# Reading the interface between a minibinder and CsiR

The target is the DNA-binding transcriptional regulator CsiR, from Clostridia.

Target sequence: MAAKESLKQKAYHDIKEKIIRCEYAPGAMLNEEALREELHVSRTPIRDALSRLEQEGLISILPKKGIEVSGLSINDINLIFEVRLLYEPYALLKYGSKIKDEVIYKFFDTFSSPAHTFSEEEYYFLDDAFHVAIVGAIQNPYLLKTYDWIHNQNLRFRVMTGQFVDLRLEMTNKEHLSIVTACLKHDWELAAKEMEMHLMASKSATFDLVLDKKSTKIHHKK

Starting binder: MSEAAIYFLLKFVFILDALTQRPEISDDELDDYEDFLDDMEDREDELYDQMDETDDDAEYGVASFEFQALSMQYILLRGLIRKWRRKKQ

Folding the sequences together gives this model.
Amino acid sequence: MAAKESLKQKAYHDIKEKIIRCEYAPGAMLNEEALREELHVSRTPIRDALSRLEQEGLISILPKKGIEVSGLSINDINLIFEVRLLYEPYALLKYGSKIKDEVIYKFFDTFSSPAHTFSEEEYYFLDDAFHVAIVGAIQNPYLLKTYDWIHNQNLRFRVMTGQFVDLRLEMTNKEHLSIVTACLKHDWELAAKEMEMHLMASKSATFDLVLDKKSTKIHHKK
Amino acid sequence: MSEAAIYFLLKFVFILDALTQRPEISDDELDDYEDFLDDMEDREDELYDQMDETDDDAEYGVASFEFQALSMQYILLRGLIRKWRRKKQ
């Protein structure tokens, strides 16, 4: 019977959630003993969870120093969006016809409703699922492997920057609807163009949020 | 995407819609959604075993891509279900 979440899976999900939500900040040093106490889990499940997280690139286990949460810098925004701009419009242009109609129809229905029916965090995960569905249409496994490296970091940026500004959230939803509408028409050139424009707008918005959070953080230091 | 990956993706969006848009969710429905979390855990274990067993970078990449998407979706749904359980008490 493998139906119950094991202590290993619980530790993995709990730690990963805190990393993704930036409760464990990028670059932070964690202590294994403190994690065991915080999560009420023994050494073996914690060690197994940490090994998996290191394989995913979310932490580095440093002998005698502890556990470092992977860093995330402003320059990583540029690097991540460079990959996204190369891969996501291309996925639509080359592989868009491989996306099952059922998937396209579901996202069309979802994005036809106002974005504010979701919290901003709920929308981040919905947004991630949408882009995953598109990139997942790629049938070249070497391309999928390369894209996987930036996937967690991109979600961390969405969460760390916090919230879409209210106006930007509805604009993002309209951008998604435009992409999906082009997909329904099987106009893969238009879908790719709409995706490119969406990603450029998202990049700009992400920079703005990071700069705003730095300003807020400076206030708290006083 | 594999047939399994499509199933989990569509079910994720369906459950997300239910947990966020509806004014009421029955205990039976929450039980059904927790059963889906168990299915996600089973799929995670299957994918992790595939990643551990393969020497093929391409096979690793496909399994890892699905695994990471699934783990994010799991984390969100688990949190939403917990929120509903607290609200109903």
């Amino acid at each position: 019977m493998a139906a119950k979440e094991s202590l290993k899976q619980k530790a993995y999900h709990d730690i990963k959630e805190k990393i993704i939500r930036c409760e464990y900040a990028p670059g932070a040093m964690l202590n294994e003993e403190a994690l065991r106490e915080e999560l009420h889990v023994s050494r073996t499940p914690i060690r197994d969870a940490l090994s998996r997280l290191e394989q995913e690139g979310l932490i580095s286990i440093l002998p005698k120093k502890g556990i470092e949460v992977s860093g995330l810098s402003i320059n990583d925004i540029n690097l991540i969006f460079e990959v996204r701009l190369l891969y996501e419009p291309y996925a639509l242009l080359k592989y868009g016809s491989k996306i099952k109609d059922e998937v396209i129809y579901k996202f069309f229905d979802t994005f036809s409703s106002p974005a504010h029916t979701f919290s901003e965090e709920e929308y981040y995960f919905l947004d991630d699922a949408f882009h995953v569905a598109i990139v997942g249409a790629i049938q070249n496994p070497y391309l999928l492997k390369t894209y996987d490296w930036i996937h967690n970091q991109n979600l961390r940026f969405r969460v760390m920057t916090g919230q879409f500004v209210d106006l930007r959230l509805e604009m993002t939803n309209k951008e998604h609807l435009s992409i999906v509408t082009a997909c329904l028409k099987h106009d893969w050139e238009l879908a790719a163009k709409e995706m490119e424009m969406h990603l450029m707008a998202s990049k700009s918005a992400t920079f703005d949020l990071v700069l705003d959070k730095k300003s807020t953080k400076i206030h708290h230091k006083k | 995407m594999s047939e399994a990956a499509i199933y989990f993706l569509l079910k994720f969006v369906f459950i997300l819609d239910a947990l966020t848009q509806r004014p009421e969710i029955s205990d039976d429905e929450l039980d059904d959604y927790e059963d889906f979390l168990d299915d996600m855990e089973d799929r995670e274990d299957e994918l992790y075993d595939q990643m551990d067993e393969t020497d093929d970078d391409a096979e690793y990449g496909v399994a890892s891509f699905e695994f990471q998407a699934l783990s994010m979706q799991y984390i969100l749904l688990r949190g939403l279900i917990r929120k509903w359980r607290r609200k109903k008490q």

Every structure and every change in binding described here comes from computation rather than measurement.

## Helix 2 and the near end of helix 3

Q: Is the binder edit Asp38Leu predicted to strengthen or weaken binding?

A: Neither; predicted binding stays about the same. On helix 2, Asp38 rests against target Ala3, while leucine only grazes target Lys4, so this position seems to contribute little. The starting design remains the baseline, the best design so far, on which each trial is built.

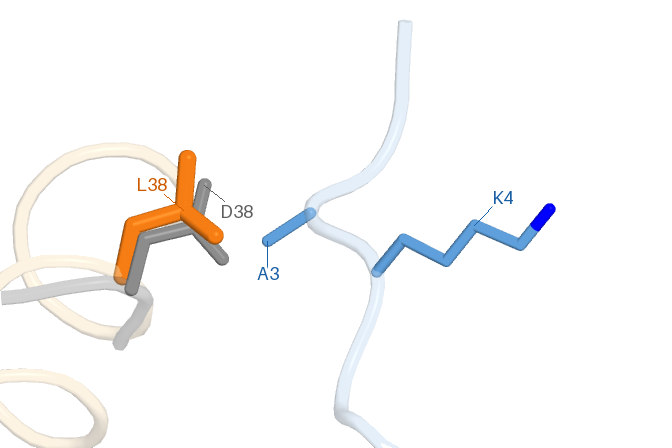
Asp38Leu, with the old side chain in gray, the new one in orange, and target Ala3 and Lys4 in blue. Throughout, dashed lines are the polar contacts of just the one model drawn; the text goes by what most predictions agree on, which may be fewer bonds.

Q: Can you tell me whether Tyr48Phe, Asp57Thr and Phe65Asn together improve affinity?

A: No, predicted affinity drops. Phe48 still lies against target Arg52, but Thr57 gives up a salt bridge to target Lys145. On helix 3, Phe65 covers target Val132, Val135, Gly136, Leu144 and Tyr147; asparagine keeps only Leu144 of these and hydrogen-bonds to target Asp148. Uncovering that hydrophobic patch is a plausible cost, though the edits cannot be separated.

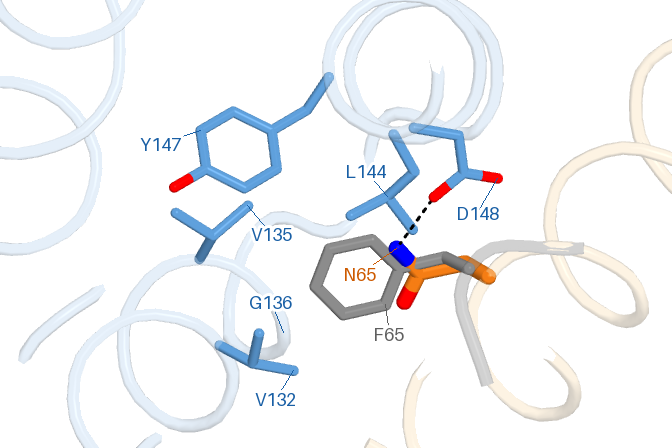
Phe65Asn, with target Val132, Val135, Leu144 and Asp148.

Q: What consequence does Tyr48Asp have for binding?

A: Predicted binding becomes stronger, and the edit enters the baseline. Tyrosine merely leans on target Arg52, whereas aspartate forms salt bridges with target Lys8 and Arg52. Binder Asp52 also pairs with that arginine. This lone edit earns the credit, probably because negative charge complements a basic patch.

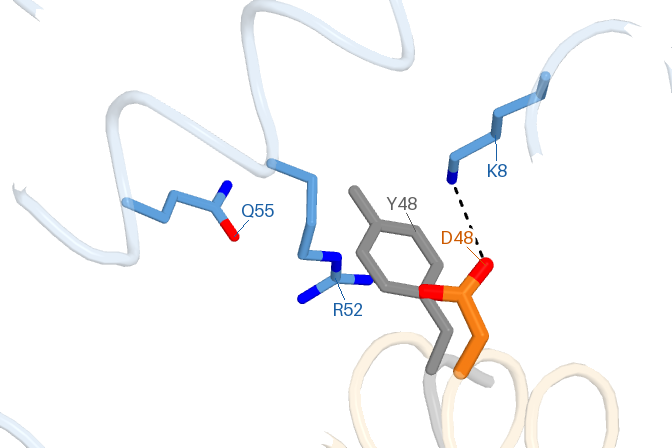
Tyr48Asp, with target Lys8, Arg52 and Gln55.

Q: How would binding shift if the binder took on Asp42Trp, Phe65Met and Ile75Gln?

A: It is predicted to weaken greatly. Trp42 loses the contact with target Ala2 and finds no steady partner. Met65 leaves the hydrophobic patch for target Asp148, and Gln75 keeps target Glu17 but loses target Lys16. Both replacements of Phe65 accompany losses, which suggests, without isolating it, that the patch needs the broad ring.

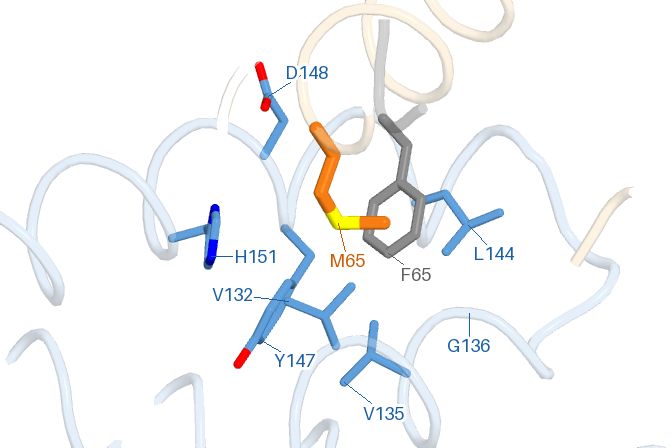
Phe65Met, with target Val132, Val135, Leu144 and Asp148.

## Along helix 3 and its flanks

Q: Would a variant with Phe12Tyr, Phe67Val and Met72Leu bind better or worse than the baseline?

A: Neither; it is predicted to bind about equally, so the baseline stands. Tyr12 keeps the contact with target Ala129, and Leu72, like methionine, lies against target Lys16, Ile20 and Leu155. Val67 loses target Tyr12 and hardly reaches target Arg52, so this ring appears dispensable.

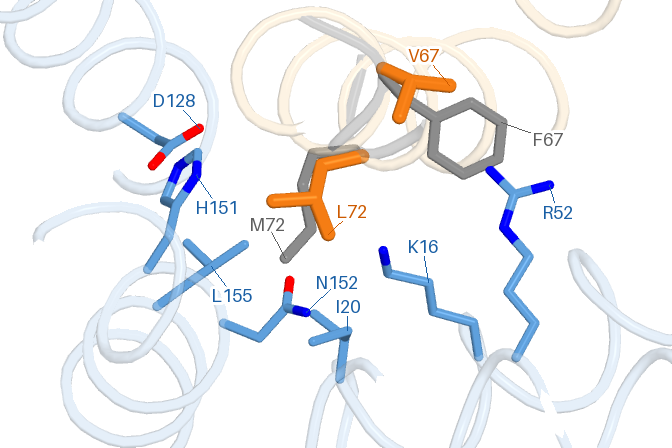
Met72Leu and Phe67Val, with target Lys16, Ile20, Arg52 and Leu155.

Q: Are Thr20Tyr, Phe67Tyr and Ile75His predicted to strengthen or weaken binding?

A: They are predicted to weaken it sharply. Tyr20 trades target Phe118 for target Glu121, and binder Leu16 loses that phenylalanine too. Tyr67 lets go of target Arg52. His75, like glutamine earlier, loses target Lys16, whose long carbon chain may suit isoleucine better. Poorer nonpolar packing could explain the drop, but no single edit can be blamed.

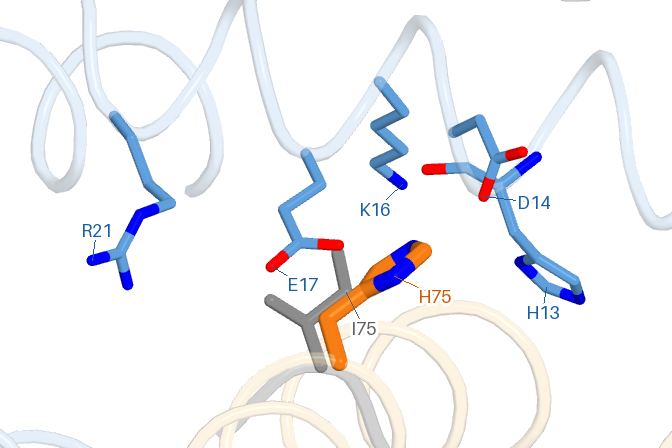
Ile75His, with target His13, Lys16 and Glu17.

Q: Does Leu76Ile improve affinity?

A: No, predicted affinity is steady, and the edit is set aside. Both isomers meet target Phe125, which seems indifferent to where the side chain branches.

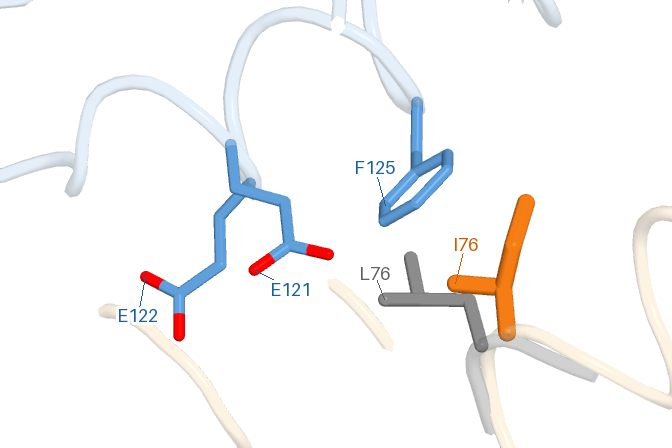
Leu76Ile, with target Glu121, Glu122 and Phe125.

Q: What consequence do Gln21Ser, Glu44Leu and Phe67Ile have for binding?

A: Essentially none is predicted, and the baseline stays. Ser21 loses the hydrogen bond to target Thr117, Leu44 loses those to target Gln9 and His13, and Ile67 only brushes target Tyr12 and Arg52. Either these contacts matter little, or new hydrogen bonds from binder Gln68 and Ser71 compensate.

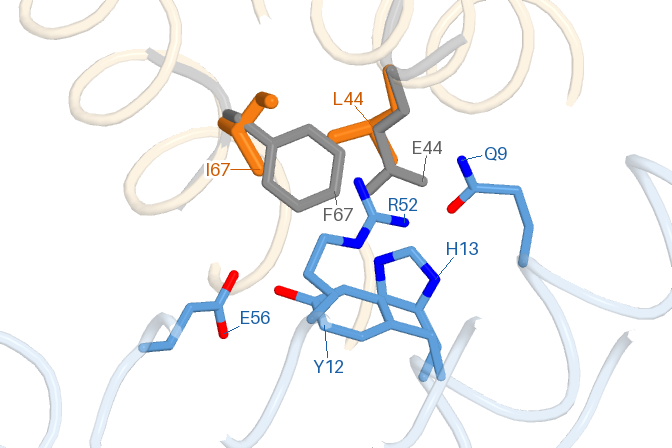
Phe67Ile and Glu44Leu, with target Gln9, Tyr12, His13 and Arg52.

Q: How would binding shift with Leu80Ile?

A: It is not expected to shift, so leucine stays. Far along helix 3, either residue sits against target Glu122, a charged neighbor that offers little reason to prefer one hydrocarbon over the other.

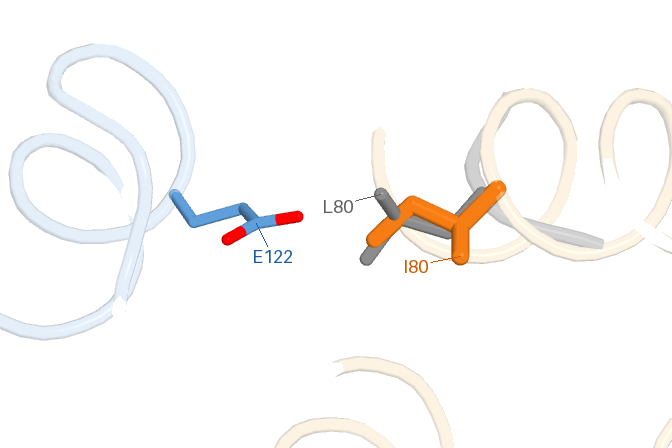
Leu80Ile, with target Glu122.

## Helix 1 and its neighbors

Q: Would a variant with Val13Glu, Ser71Leu and Tyr74Gln bind better or worse than the baseline?

A: Worse, by prediction. Like valine, Glu13 lies against target Lys106 and Phe107, but it brings a charge beside the aromatic ring without forming a salt bridge. Leu71 gives up serine's hydrogen bonds to target Tyr12 and Lys16, and Gln74 loses target His13. Any of these could contribute.

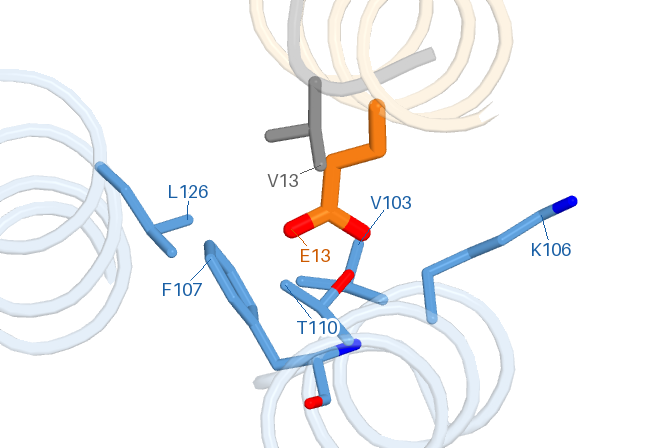
Val13Glu, with target Val103, Lys106 and Phe107.

Q: Are Leu9Tyr, Thr20Tyr and Gly61Glu predicted to strengthen or weaken binding?

A: They are predicted to weaken it. Tyr9 keeps target Phe107 and Ala129 but loses target Ala133. Tyr20 again loses target Phe118, hinting that compact threonine fits better. Glu61 gains packing against target Pro141 and Lys145, yet sits close to target Asp148, where like charges may repel.

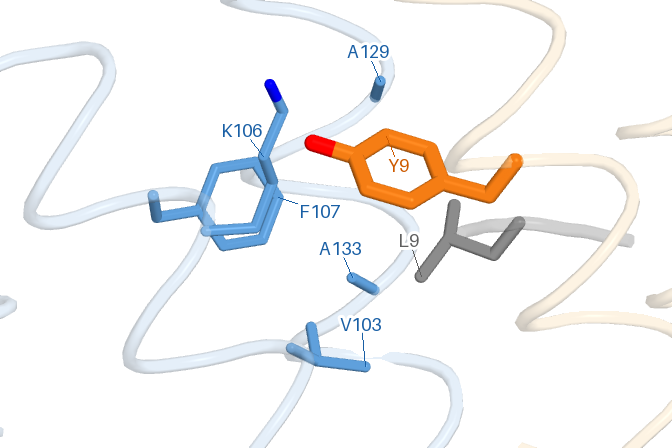
Leu9Tyr, with target Phe107, Ala129 and Ala133.

Q: Can you say whether Phe14Asp, Leu16Phe and Val62Tyr improve affinity?

A: Yes, predicted affinity improves, and all three join the baseline. Phe14 scarcely reaches target Lys106, whereas Asp14 forms a salt bridge with it, taking over from binder Asp17. Phe16 keeps target Phe118 and Leu126 and adds target Glu122. On helix 3, Tyr62 extends from target Pro141 to target Leu144. Larger rings may cover these surfaces more fully, although each edit's share is unknown.

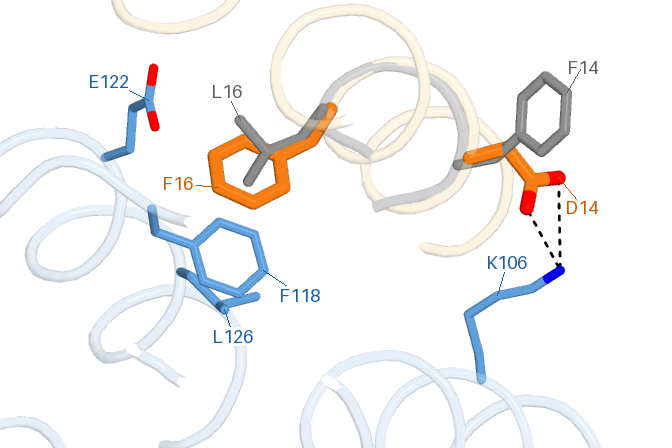
Leu16Phe and Phe14Asp, with target Lys106, Phe118, Glu122 and Leu126.

## Polar contacts and the packing around them

Q: What consequence does Glu44Lys have for binding?

A: None to speak of; modelled binding is unchanged, as is the baseline. Lysine hydrogen-bonds to target Gln9 and His13, just as glutamate does. Both partners can donate or accept hydrogen bonds, which may be why reversing the charge is tolerated.

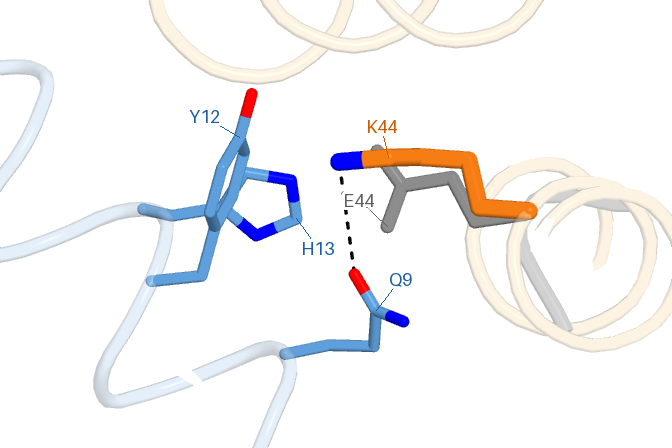
Glu44Lys, with target Gln9, Tyr12 and His13.

Q: How would binding shift if the binder took on Asp57Leu?

A: It is predicted to hold level, and the edit is not kept. In this baseline, Asp57 has already lost its salt bridge to target Lys145 and simply rests on target Tyr142, which leucine also does.

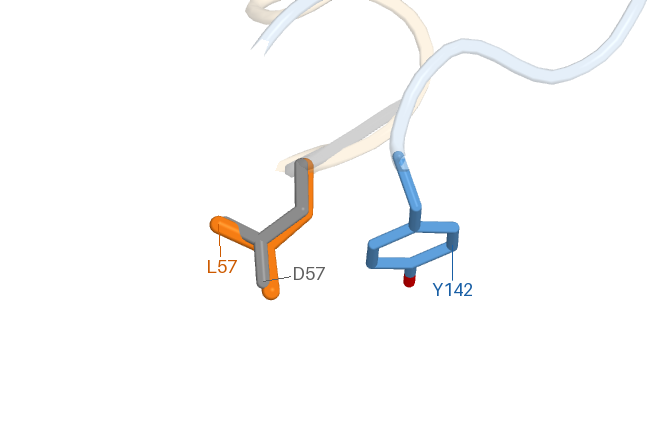
Asp57Leu, with target Tyr142.

Q: Would a variant with Glu44Leu, Gln68Asn and Leu76Ala bind better or worse than the baseline?

A: Better, by prediction, and it becomes the baseline. Gln68 hydrogen-bonds to target Asn152; the shorter Asn68 keeps that bond and adds target Lys16 and His13's more distant neighbor in the site, target His151. Leu44 gives up its hydrogen bonds and rests on target His13, while Ala76 still reaches target Phe125. The richer polar network is a tempting explanation, but this trial does not isolate it.

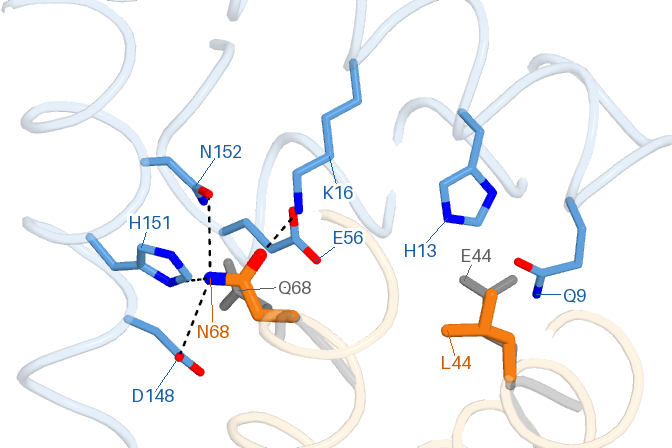
Gln68Asn and Glu44Leu, with target His13, Lys16, His151 and Asn152.

Q: Are Leu10Met, Phe67Tyr and Ser71Thr predicted to strengthen or weaken binding?

A: Neither; predicted binding is much the same, and none is kept. Met10 preserves the contacts with target Glu102, Val103 and Lys106. Tyr67 gains a hydrogen bond to target Gln9, while Thr71 loses one to target His13 and settles against target Lys16. These exchanges may cancel.

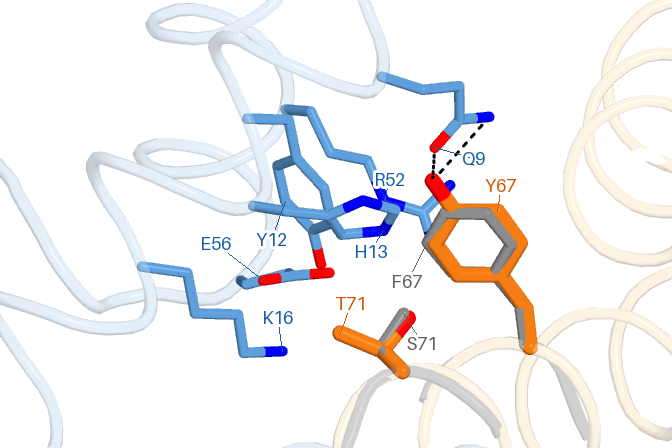
Phe67Tyr and Ser71Thr, with target Gln9, Tyr12, His13 and Lys16.

Q: Do Leu9Met, Phe12Arg and Ala76Ile improve affinity?

A: No, computed affinity drops. Met9 exchanges target Phe107 for target Ala133, and Arg12 leaves target Ala129 without finding a stable partner. Binder Met1 also loses its backbone hydrogen bond to target Gly136. Since Ile76 still meets target Phe125 and is tolerated in an earlier trial, disturbed packing along helix 1 seems the likelier cause.

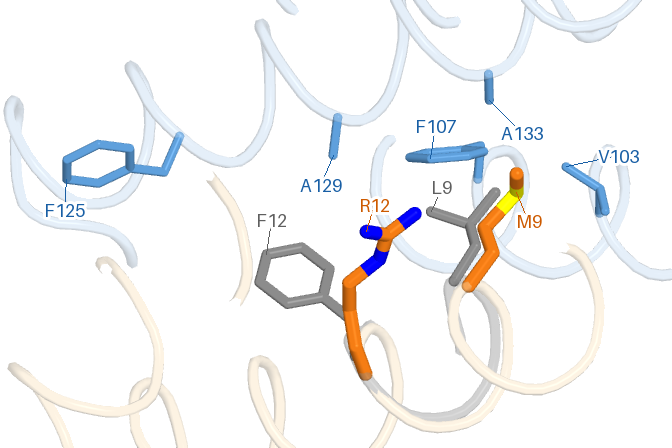
Leu9Met and Phe12Arg, with target Val103, Phe107, Ala129 and Ala133.

Q: What consequence do Tyr62Phe, Asn68Gln and Met72Asn have for binding?

A: Predicted binding is about unchanged, so the baseline holds. Phe62 retains target Pro141 and Leu144, and Gln68 hydrogen-bonds to target Lys16, Glu56 and Asn152. Asn72 surrenders methionine's packing against target Lys16, Ile20 and Leu155 but hydrogen-bonds to target His151 and Asn152. Apparently this polar cluster can be satisfied in more than one way.

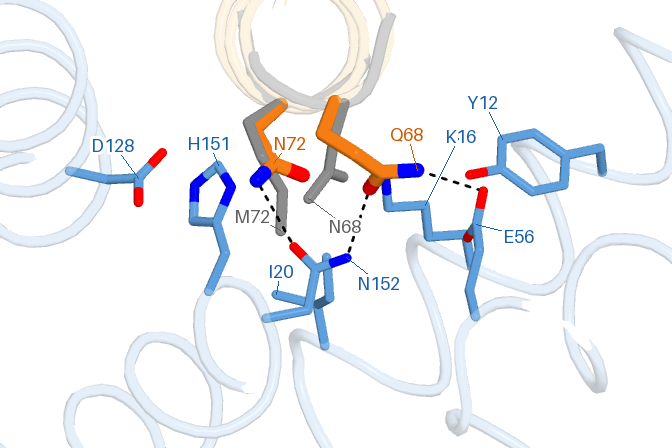
Met72Asn and Asn68Gln, with target Lys16, Glu56, His151 and Asn152.

## The whole interface

The best design carries Phe14Asp, Leu16Phe, Glu44Leu, Tyr48Asp, Val62Tyr, Gln68Asn and Leu76Ala. It is predicted to bind far better than the start, and its interface is modelled with confidence.

Final binder: MSEAAIYFLLKFVDIFDALTQRPEISDDELDDYEDFLDDMEDRLDELDDQMDETDDDAEYGYASFEFNALSMQYIALRGLIRKWRRKKQ

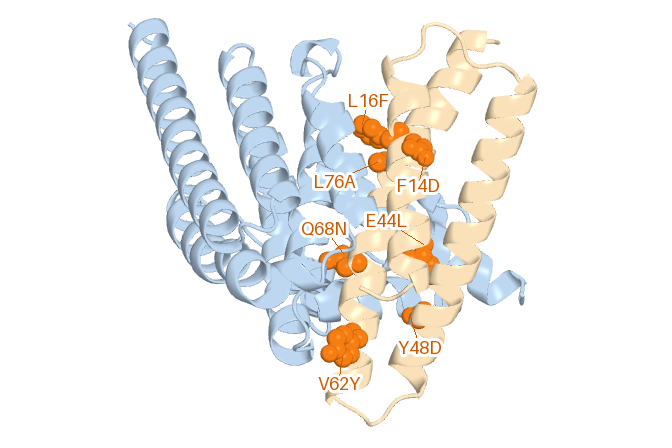
The final complex, with the target in pale blue, the binder in pale orange, and side chains that differ from the start as orange spheres.

What does this target want? The predictions favor nonpolar packing from binder helices 1 and 3. On helix 3, that means Phe65 over target Val132, Val135 and Leu144, an aromatic ring at position 62, and Ile75 against target Lys16. On helix 1, it means Leu9 and Val13 at target Phe107, a ring at position 12, and Phe16 with compact Thr20 at target Phe118.

They also favor acidic side chains facing the target's basic ones, most clearly Asp48 at target Lys8 and Arg52, and probably Asp14 at target Lys106. An amide at position 68 suits the polar cluster around target Asn152. Binder positions 38, 44, 57, 67, 76 and 80 tolerate some variation.

The warnings are less certain, because each comes from grouped edits. The predictions lean against removing the ring at position 65, making position 75 polar, charging position 12 or 13, replacing Leu9, putting tyrosine at position 20, or placing an acid beside target Asp148.